# Side-chain substitutions in a minibinder against GreA

How does a helical binder cover hydrophobic side chains when charged and polar groups lie among them? Burying nonpolar surface is generally favorable, but a polar group stripped of water needs a new partner. That is the problem at this site on transcription elongation factor GreA from the Microgenomates group, a surface built mostly of strands and loops. All structures and outcomes here are predicted, and none comes from measurement.

Target sequence: MKKVQLTNEGLKKLEKELVELTDGKRAKAIQRLHNARAMGDLSENSEYSAAKEDLAFIEGRIQEIEELLKNVEVIQNNNQSNKITLGSRLTVEANKIQDNLQIVGEYEADPLNKKLSAKSPIGSALLGKKVGDIIEVAVPAGKIKYKILEIK

Starting binder, 94 residues: SPFMDAIAHLREIIALIRKVNPKRASRLAKELDKVEKSGSVKELRTFFFVMGILLAEEPAEIQKKLSGKGVDKIGEELDLAGEKLMQAVAEANQ

Here is the predicted structure of the unmutated complex.
């Protein structure tokens, strides 16, 4: 049995998405499919085909979220901790630029929005570190130093 | 201008990233377009910070899928973008 590690925030987002899908989007997709069937010749009905694809996508996403939720392990994030853990939000300085990062689970990772997996090169180097610590991470043809300024 | 020079260097990096991860390159290009349109040095600093994160998070795939010259070019363009960004910051403070 594989456990999926999520922050409490990540769990809440998945639960919210599941509610939106089950209580809103699925019902609308079923109605769209019903309305398309009522228009007649189903073999050439592009609206029926589109409605079918939409419902299948929605139901597939619902099943995916339900499977994740069966195997979730929620990692408590304590924003008042003096050490970086899963879920930590922090301010760092790199190349004289200060900005924010969040350490998240693999399924929540989005580096473009500064959400880094705890298993990633930067995320793993940051785990367990505290304010004032400096980590070094390799990039093509060099290194970047991240100084931890604040754990939020 | 140093601002536009930094933008140009960052676009060179995006072009190289496109060979490795086209979806990410397209997303980066859209974000850089917004920064360019805004003219904001603060937003350019944030974008440069994000570029550093991305390059640190995918070094193995970049090295596997780009030639050695392509990898060296990323490093060179990143250094040049940083230099021009610092010039733009200095000019904004005057």
């Amino acid at each position: 049995m594989k456990k999926v590690q999520l922050t409490n925030e990540g769990l809440k987002k998945l639960e919210k998405e599941l509610v939106e899908l089950t209580d809103g989007k699925r019902a609308k997709a079923i109605q769209r499919l019903h309305n398309a069937r009522a228009m007649g010749d189903l073999s050439e009905n592009s609206e029926y085909s589109a409605a079918k694809e939409d419902l299948a996508f929605i139901e597939g996403r619902i099943q995916e979220i339900e499977e994740l939720l069966k195997n979730v392990e929620v990692i408590q994030n304590n924003n008042q901790s003096n050490k970086i853990t899963l879920g930590s939000r922090l301010t760092v300085e790199a190349n004289k630029i200060q900005d924010n990062l969040q350490i998240v689970g693999e399924y929540e990772a989005d580096p473009l929005n500064k959400k880094l997996s705890a298993k990633s090169p930067i995320g793993s180097a940051l785990l367990g570190k505290k304010v004032g610590d400096i980590i070094e991470v390799a990039v093509p043809a060099g290194k970047i130093k991240y100084k931890i300024l604040e754990i939020k | 201008s140093p601002f536009m020079d930094a933008i140009a260097h960052l676009r060179e990096i995006i072009a190289l990233i496109r060979k490795v991860n086209p979806k990410r390159a397209s997303r980066l290009a859209k974000e850089l377009d917004k920064v360019e349109k805004s003219g904001s040095v603060k937003e350019l600093r944030t974008f440069f910070f994000v570029m550093g994160i991305l390059l640190a998070e995918e070094p193995a795939e970049i090295q596997k899928k780009l030639s050695g010259k392509g990898v060296d070019k990323i490093g060179e363009e990143l250094d040049l973008a940083g230099e021009k960004l610092m010039q733009a910051v200095a000019e904004a403070n005057q």

Each round alters the incumbent, the best design so far, and is judged against it.

## Round 1: Glu57→Asn

The predicted outcome of Glu57→Asn for engagement of the target is a loss. On binder helix 3, Glu57 hydrogen-bonds to target Ser120 and the backbone of Ile122, and also rests against Ile122. Asparagine only grazes this region. Being shorter and uncharged, it probably cannot reproduce those bonds. The starting design remains the incumbent.

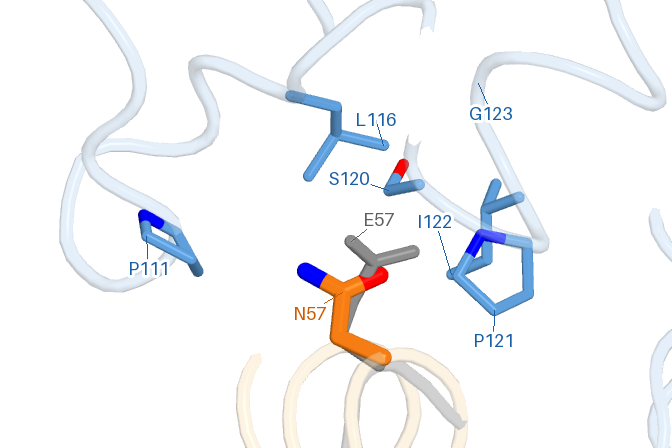
Glu57→Asn near target Ser120 and Ile122, with the old side chain gray, the new one orange and target residues blue. The close-ups each come from a single predicted structure, whose polar contacts are dashed; the text counts only contacts that most of the models share.

## Round 2: Phe49→Trp

When Phe49→Trp is modeled, the complex is strongly destabilized. Phe49, on binder helix 3, lies against target Val92, Ile97, Asp99, Leu101, Lys114 and Tyr146, mostly strand residues. Tryptophan keeps all but Lys114, so the contacts hardly explain so large a loss. Its bigger ring may fit the space poorly. Phe49 stays.

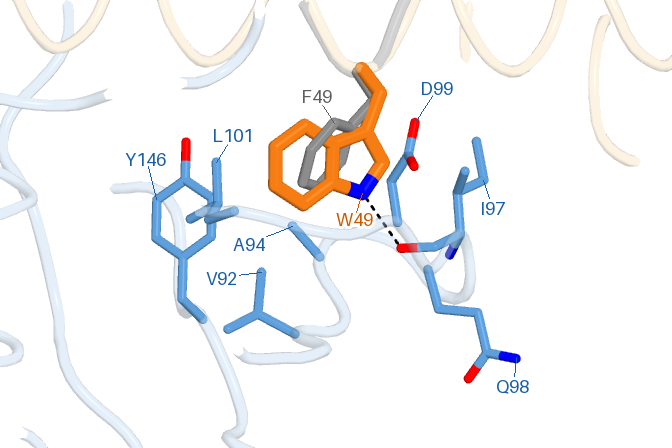
Phe49→Trp among target Val92, Ile97, Leu101 and Tyr146.

## Round 3: Ile53→Tyr

Introduced into the binder, Ile53→Tyr compromises predicted affinity. Ile53, a helical turn from Phe49, touches target Leu101 and Ile122. Tyrosine adds Lys114, Leu116, Tyr146 and a hydrogen bond to Asp99, but binder Phe49 loses its hold on target Leu101 and Lys114. The new ring seems to gain contacts at its neighbor's expense, and it is not kept.

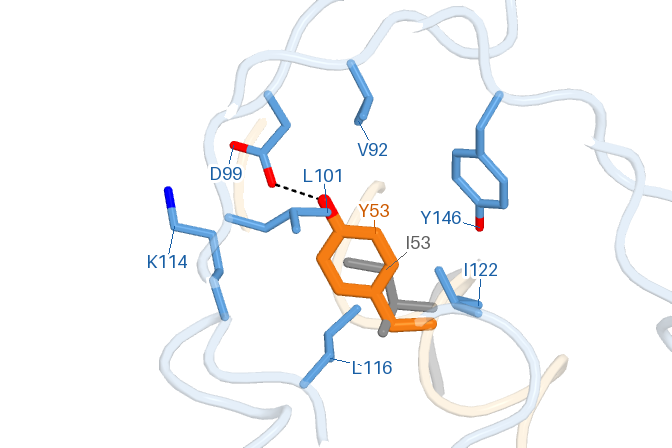
Ile53→Tyr with target Asp99, Leu101, Lys114 and Ile122.

## Round 4: Arg45→Ile and Glu57→Leu

For target engagement, the computed result of Arg45→Ile with Glu57→Leu is a large loss. The variant cannot be placed reliably on the target, so there are no new contacts to read. Binder Arg45 only skims target Ile97, whereas Glu57 makes hydrogen bonds that a leucine side chain cannot. That casts suspicion on position 57, although the two effects are not separated. Both substitutions are dropped.

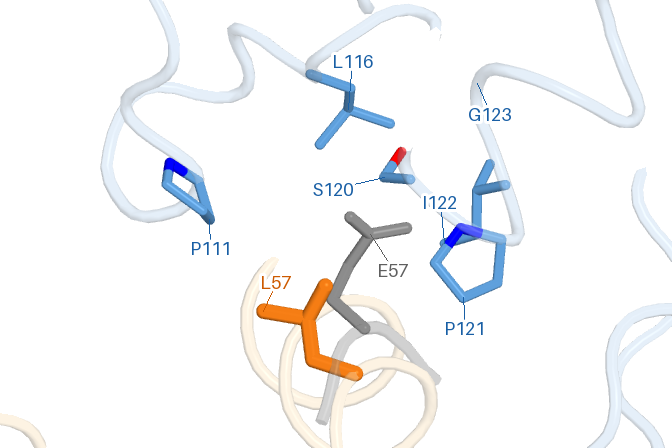
Glu57→Leu near target Ser120, Pro121 and Ile122.

## Round 5: Val50→Trp

Modeling Val50→Trp yields a less stable complex. Val50, on binder helix 3, meets target loop residues Leu112 and Lys114. Tryptophan leaves Leu112 and reaches Leu101, Pro111 and Leu116, while binder Phe49 loses target Lys114 and Tyr146. As in round 3, added bulk appears to disturb Phe49. The incumbent stands.

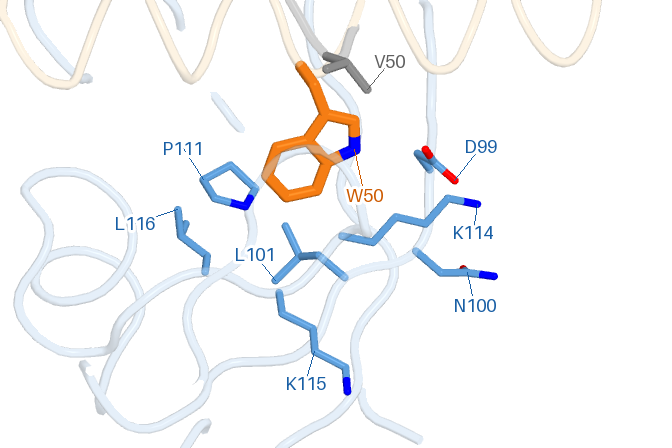
Val50→Trp beside target Leu101, Pro111, Lys114 and Leu116.

## Round 6: Leu55→Tyr

With Leu55→Tyr in the binder, predicted affinity is about the same. Either side chain extends from helix 3 to target loop residues Val139 and Pro140, and tyrosine adds a hydrogen bond to the backbone of Ala141. Such a bond may merely replace one to water, and binder Ala56 also loses contact with target Val137. Leu55 is retained.

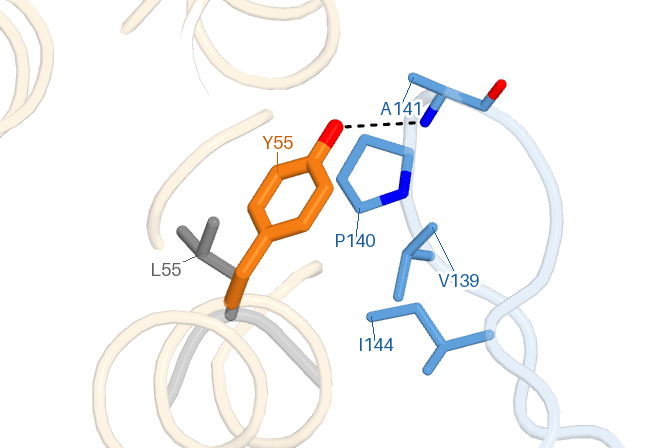
Leu55→Tyr beside target Val139, Pro140 and Ala141.

## Round 7: Phe49→Val

The predicted effect of Phe49→Val on engagement is a large loss. No dependable arrangement of the complex emerges. Valine is hydrophobic but presumably too short to span the target surface from Val92 to Tyr146 as phenylalanine does. Together with round 2, this suggests that size and shape both matter. Phe49 stays.

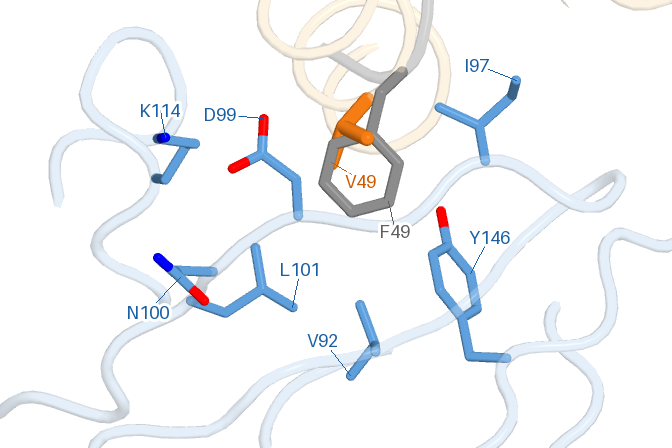
Phe49→Val with target Val92, Ile97, Leu101 and Tyr146.

## Round 8: Leu78→Phe

When Leu78→Phe is modeled, the complex is greatly stabilized. Leu78, on binder helix 4, has no consistent contact with the target, whereas phenylalanine reaches Ile144 on a target strand. Binder Leu54 also picks up target Pro111. The longer side chain probably extends the hydrophobic interface into available space. This variant becomes the incumbent.

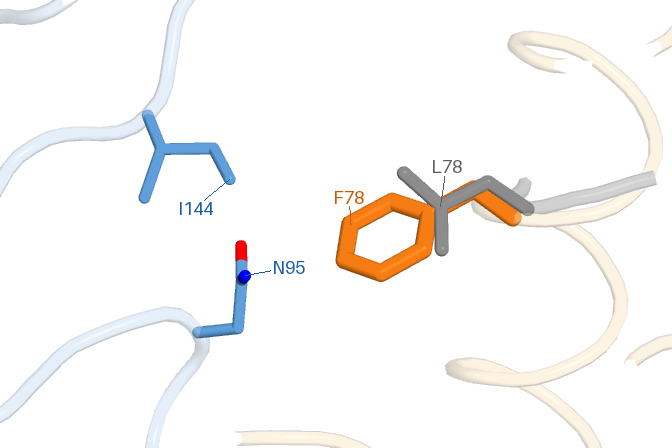
Leu78→Phe near target Asn95 and Ile144.

## Round 9: Glu31→Met and Arg45→Gln

Introduced together, Glu31→Met and Arg45→Gln improve predicted affinity. On binder helix 2, Glu31 has no lasting target contact, but methionine settles against target Leu112, as does binder Arg24. On helix 3, Gln45 rests on target Ile97, which arginine only brushes.

Methionine is a natural partner for an exposed leucine, and glutamine avoids placing a charge beside isoleucine. Either could be responsible, and both join Phe78 in the incumbent.

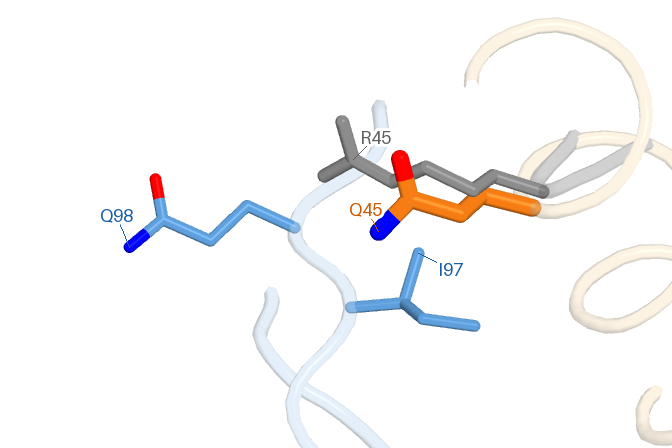
Arg45→Gln beside target Ile97 and Gln98.

## Round 10: Ile74→Thr

The computed outcome of Ile74→Thr is poorer engagement. In the incumbent, Ile74 on helix 4 only grazes target Pro140. Threonine makes fuller contact there, yet binder Ile53 loses target Leu101. The local contact does not explain the result; a smaller, polar residue may support the binder's own packing less well. Ile74 stays.

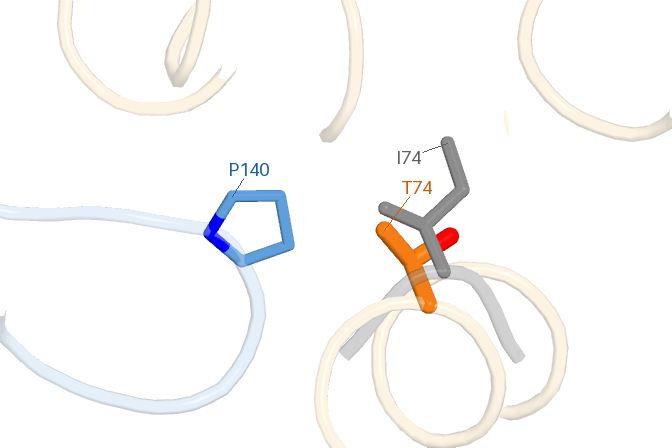
Ile74→Thr beside target Pro140.

## Round 11: Phe48→Arg and Ile74→Met

With Phe48→Arg and Ile74→Met, the modeled complex is strongly destabilized. Phe48, on binder helix 3, covers target Asn95 and Ile97; arginine keeps only Ile97, and binder Met74 finds no consistent target partner. Binder Ile53 also loses target Leu101 and Pro111. Trading a flat nonpolar ring for a charge could be costly, but the methionine may share the blame. Neither is kept.

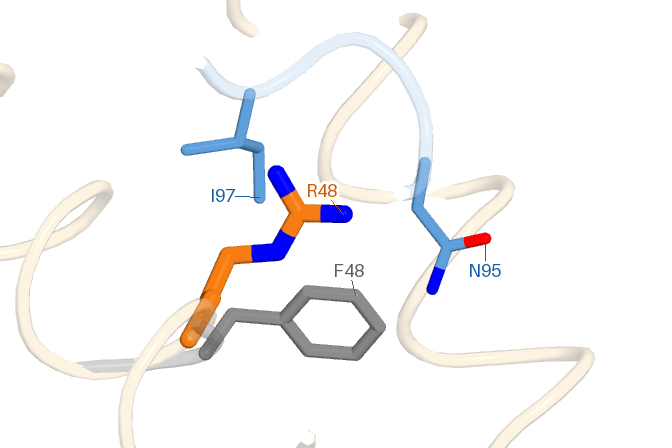
Phe48→Arg beside target Asn95 and Ile97.

## Round 12: Phe49→Asn

Placed in the binder, Phe49→Asn severely compromises predicted affinity. Asparagine hydrogen-bonds to target Asn95 and the backbone of Ala94, but abandons Val92, Asp99, Leu101, Lys114 and Tyr146. Neighboring binder Phe48 loses target Ile97 too. New polar bonds apparently cannot repay the loss of a well-fitted ring. The incumbent is unchanged.

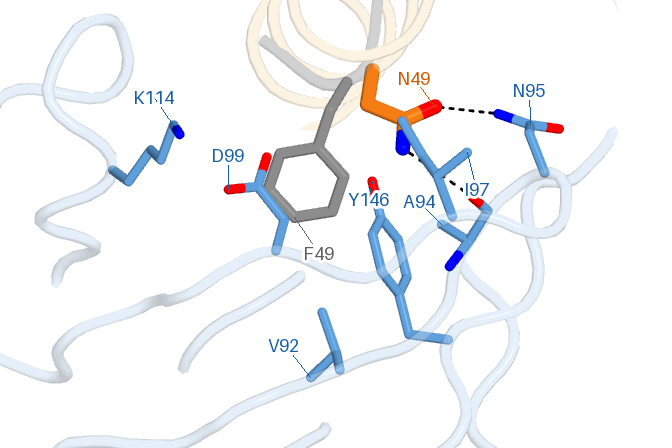
Phe49→Asn among target Val92, Ala94, Asn95 and Tyr146.

## Round 13: Ile53→Leu

For predicted engagement, Ile53→Leu brings essentially no change. Leucine keeps target Ile122 and exchanges Leu101 and Pro111 for Lys114, Leu116 and Tyr146. This position seems to accept another aliphatic side chain of the same size more readily than the larger tyrosine. With nothing gained, Ile53 remains.

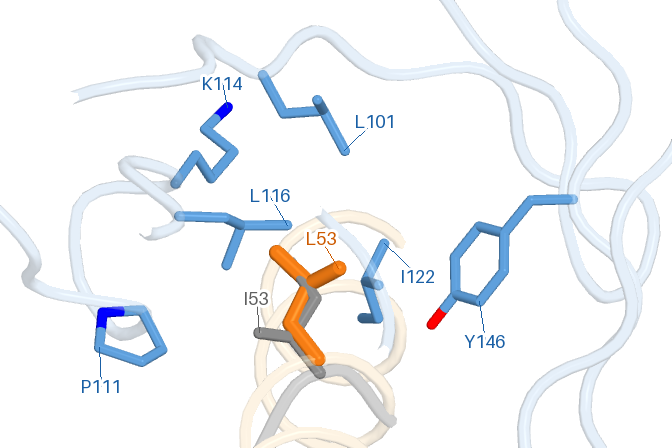
Ile53→Leu among target Leu101, Leu116, Ile122 and Tyr146.

## Round 14: Ala56→Val

When Ala56→Val is modeled, the complex is destabilized. Ala56, on binder helix 3, sits against target Ile122 and Val137. Valine adds Val139, but binder Ile53 loses target Leu101 and Pro111, and binder Ile62 loses target Pro140. The branched side chain may act as a wedge where the proteins approach closely. Alanine is retained.

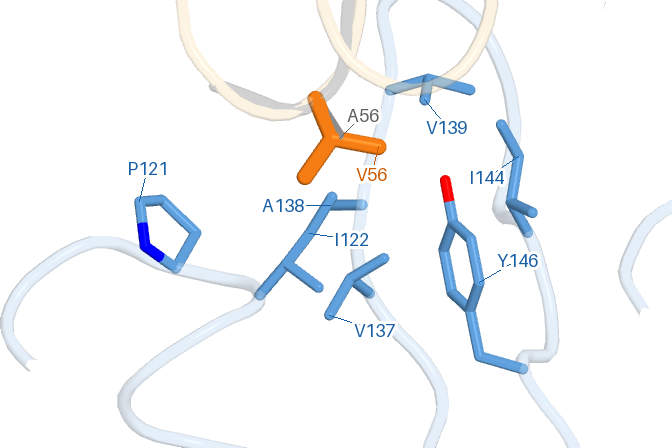
Ala56→Val beside target Ile122, Val137 and Val139.

## Round 15: Ala56→Tyr

Introducing Ala56→Tyr gives a much weaker predicted affinity. Tyrosine leaves alanine's target partners, Ile122 and Val137, for Val139 and Ile144. Binder Ile53 again loses target Leu101 and Pro111. The penalty grows from valine to tyrosine, supporting the inference that space is tight here. Ala56 stays.

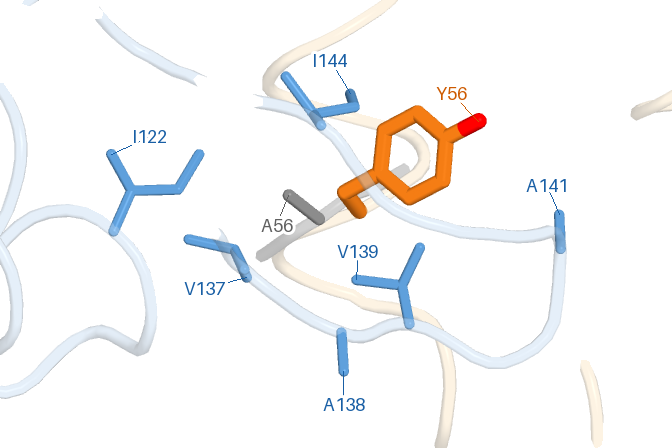
Ala56→Tyr with target Ile122, Val137, Val139 and Ile144.

## Round 16: Arg27→Ser and Met31→Ser

The predicted outcome of Arg27→Ser with Met31→Ser is a loss of engagement. In the incumbent, both long side chains reach from helix 2 to target Leu112; neither serine maintains a target contact. Covering this leucine therefore seems useful, although the two contributions cannot be separated. Arg27 and Met31 remain.

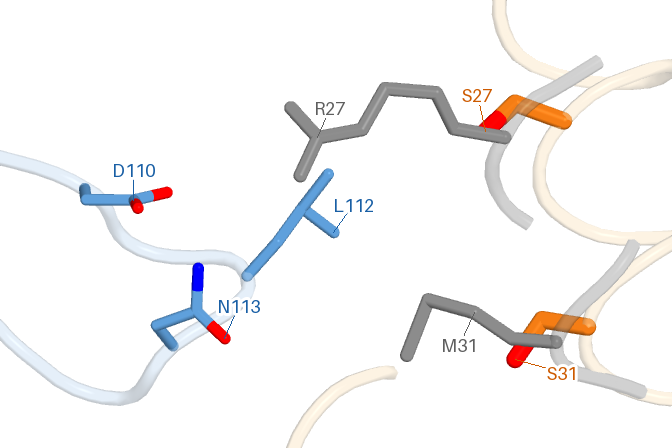
Arg27→Ser and Met31→Ser near target Asp110, Leu112 and Asn113.

## Round 17: Pro59→Asn

Modeling Pro59→Asn yields a more stable complex. Pro59, on binder helix 3, has no persistent target contact, while asparagine lies against target Val139 and Pro140. The gain comes despite a lost hydrogen bond between binder Thr46 and target Asp99. It may reflect the new loop contacts, release of proline's backbone constraint, or both. Asn59 is kept.

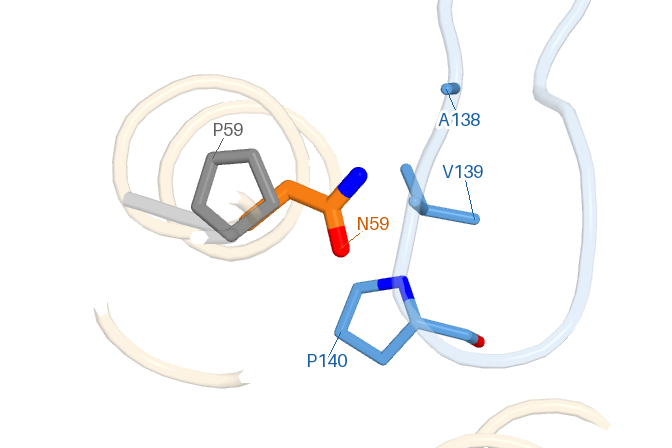
Pro59→Asn beside target Ala138, Val139 and Pro140.

## The resulting design

The best design carries Glu31→Met, Arg45→Gln, Pro59→Asn and Leu78→Phe. It is predicted to engage GreA far better than the starting binder, and its interface is modeled with confidence.

Final sequence: SPFMDAIAHLREIIALIRKVNPKRASRLAKMLDKVEKSGSVKELQTFFFVMGILLAEENAEIQKKLSGKGVDKIGEEFDLAGEKLMQAVAEANQ

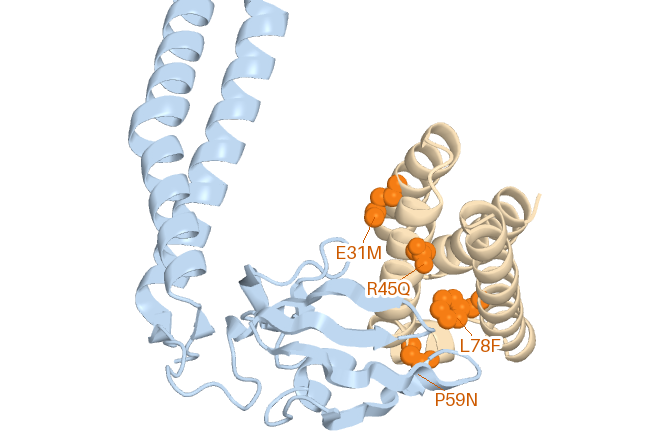
The final complex, with the target pale blue, the binder pale orange and side chains that differ from the start as orange spheres.

## What this target wants from a binder

The predictions favor an interface carried by binder helix 3, with closely matched side chains. Position 49 prefers phenylalanine against the target's strands over the larger, smaller and polar alternatives tried. Position 53 suits isoleucine or leucine, position 50 does better with valine than tryptophan, and position 56 favors the small alanine. Glutamate at 57 supplies a hydrogen-bond partner for target Ser120.

Around that center, the models favor reaching nearby nonpolar surface: binder Phe78 to target Ile144, binder Asn59 to target Val139 and Pro140, and long side chains at binder positions 27 and 31 to target Leu112. Isoleucine remains the preferred choice at binder position 74. Support for the binder's Arg27, Met31, Gln45 and Phe48 is less direct, because it comes from paired substitutions.

The predictions argue against adding bulk at binder positions 49, 50, 53 and 56, shortening Glu57, or trading fitted hydrophobic packing for new hydrogen bonds. They favor extending the interface at its edges while preserving the fit at its center.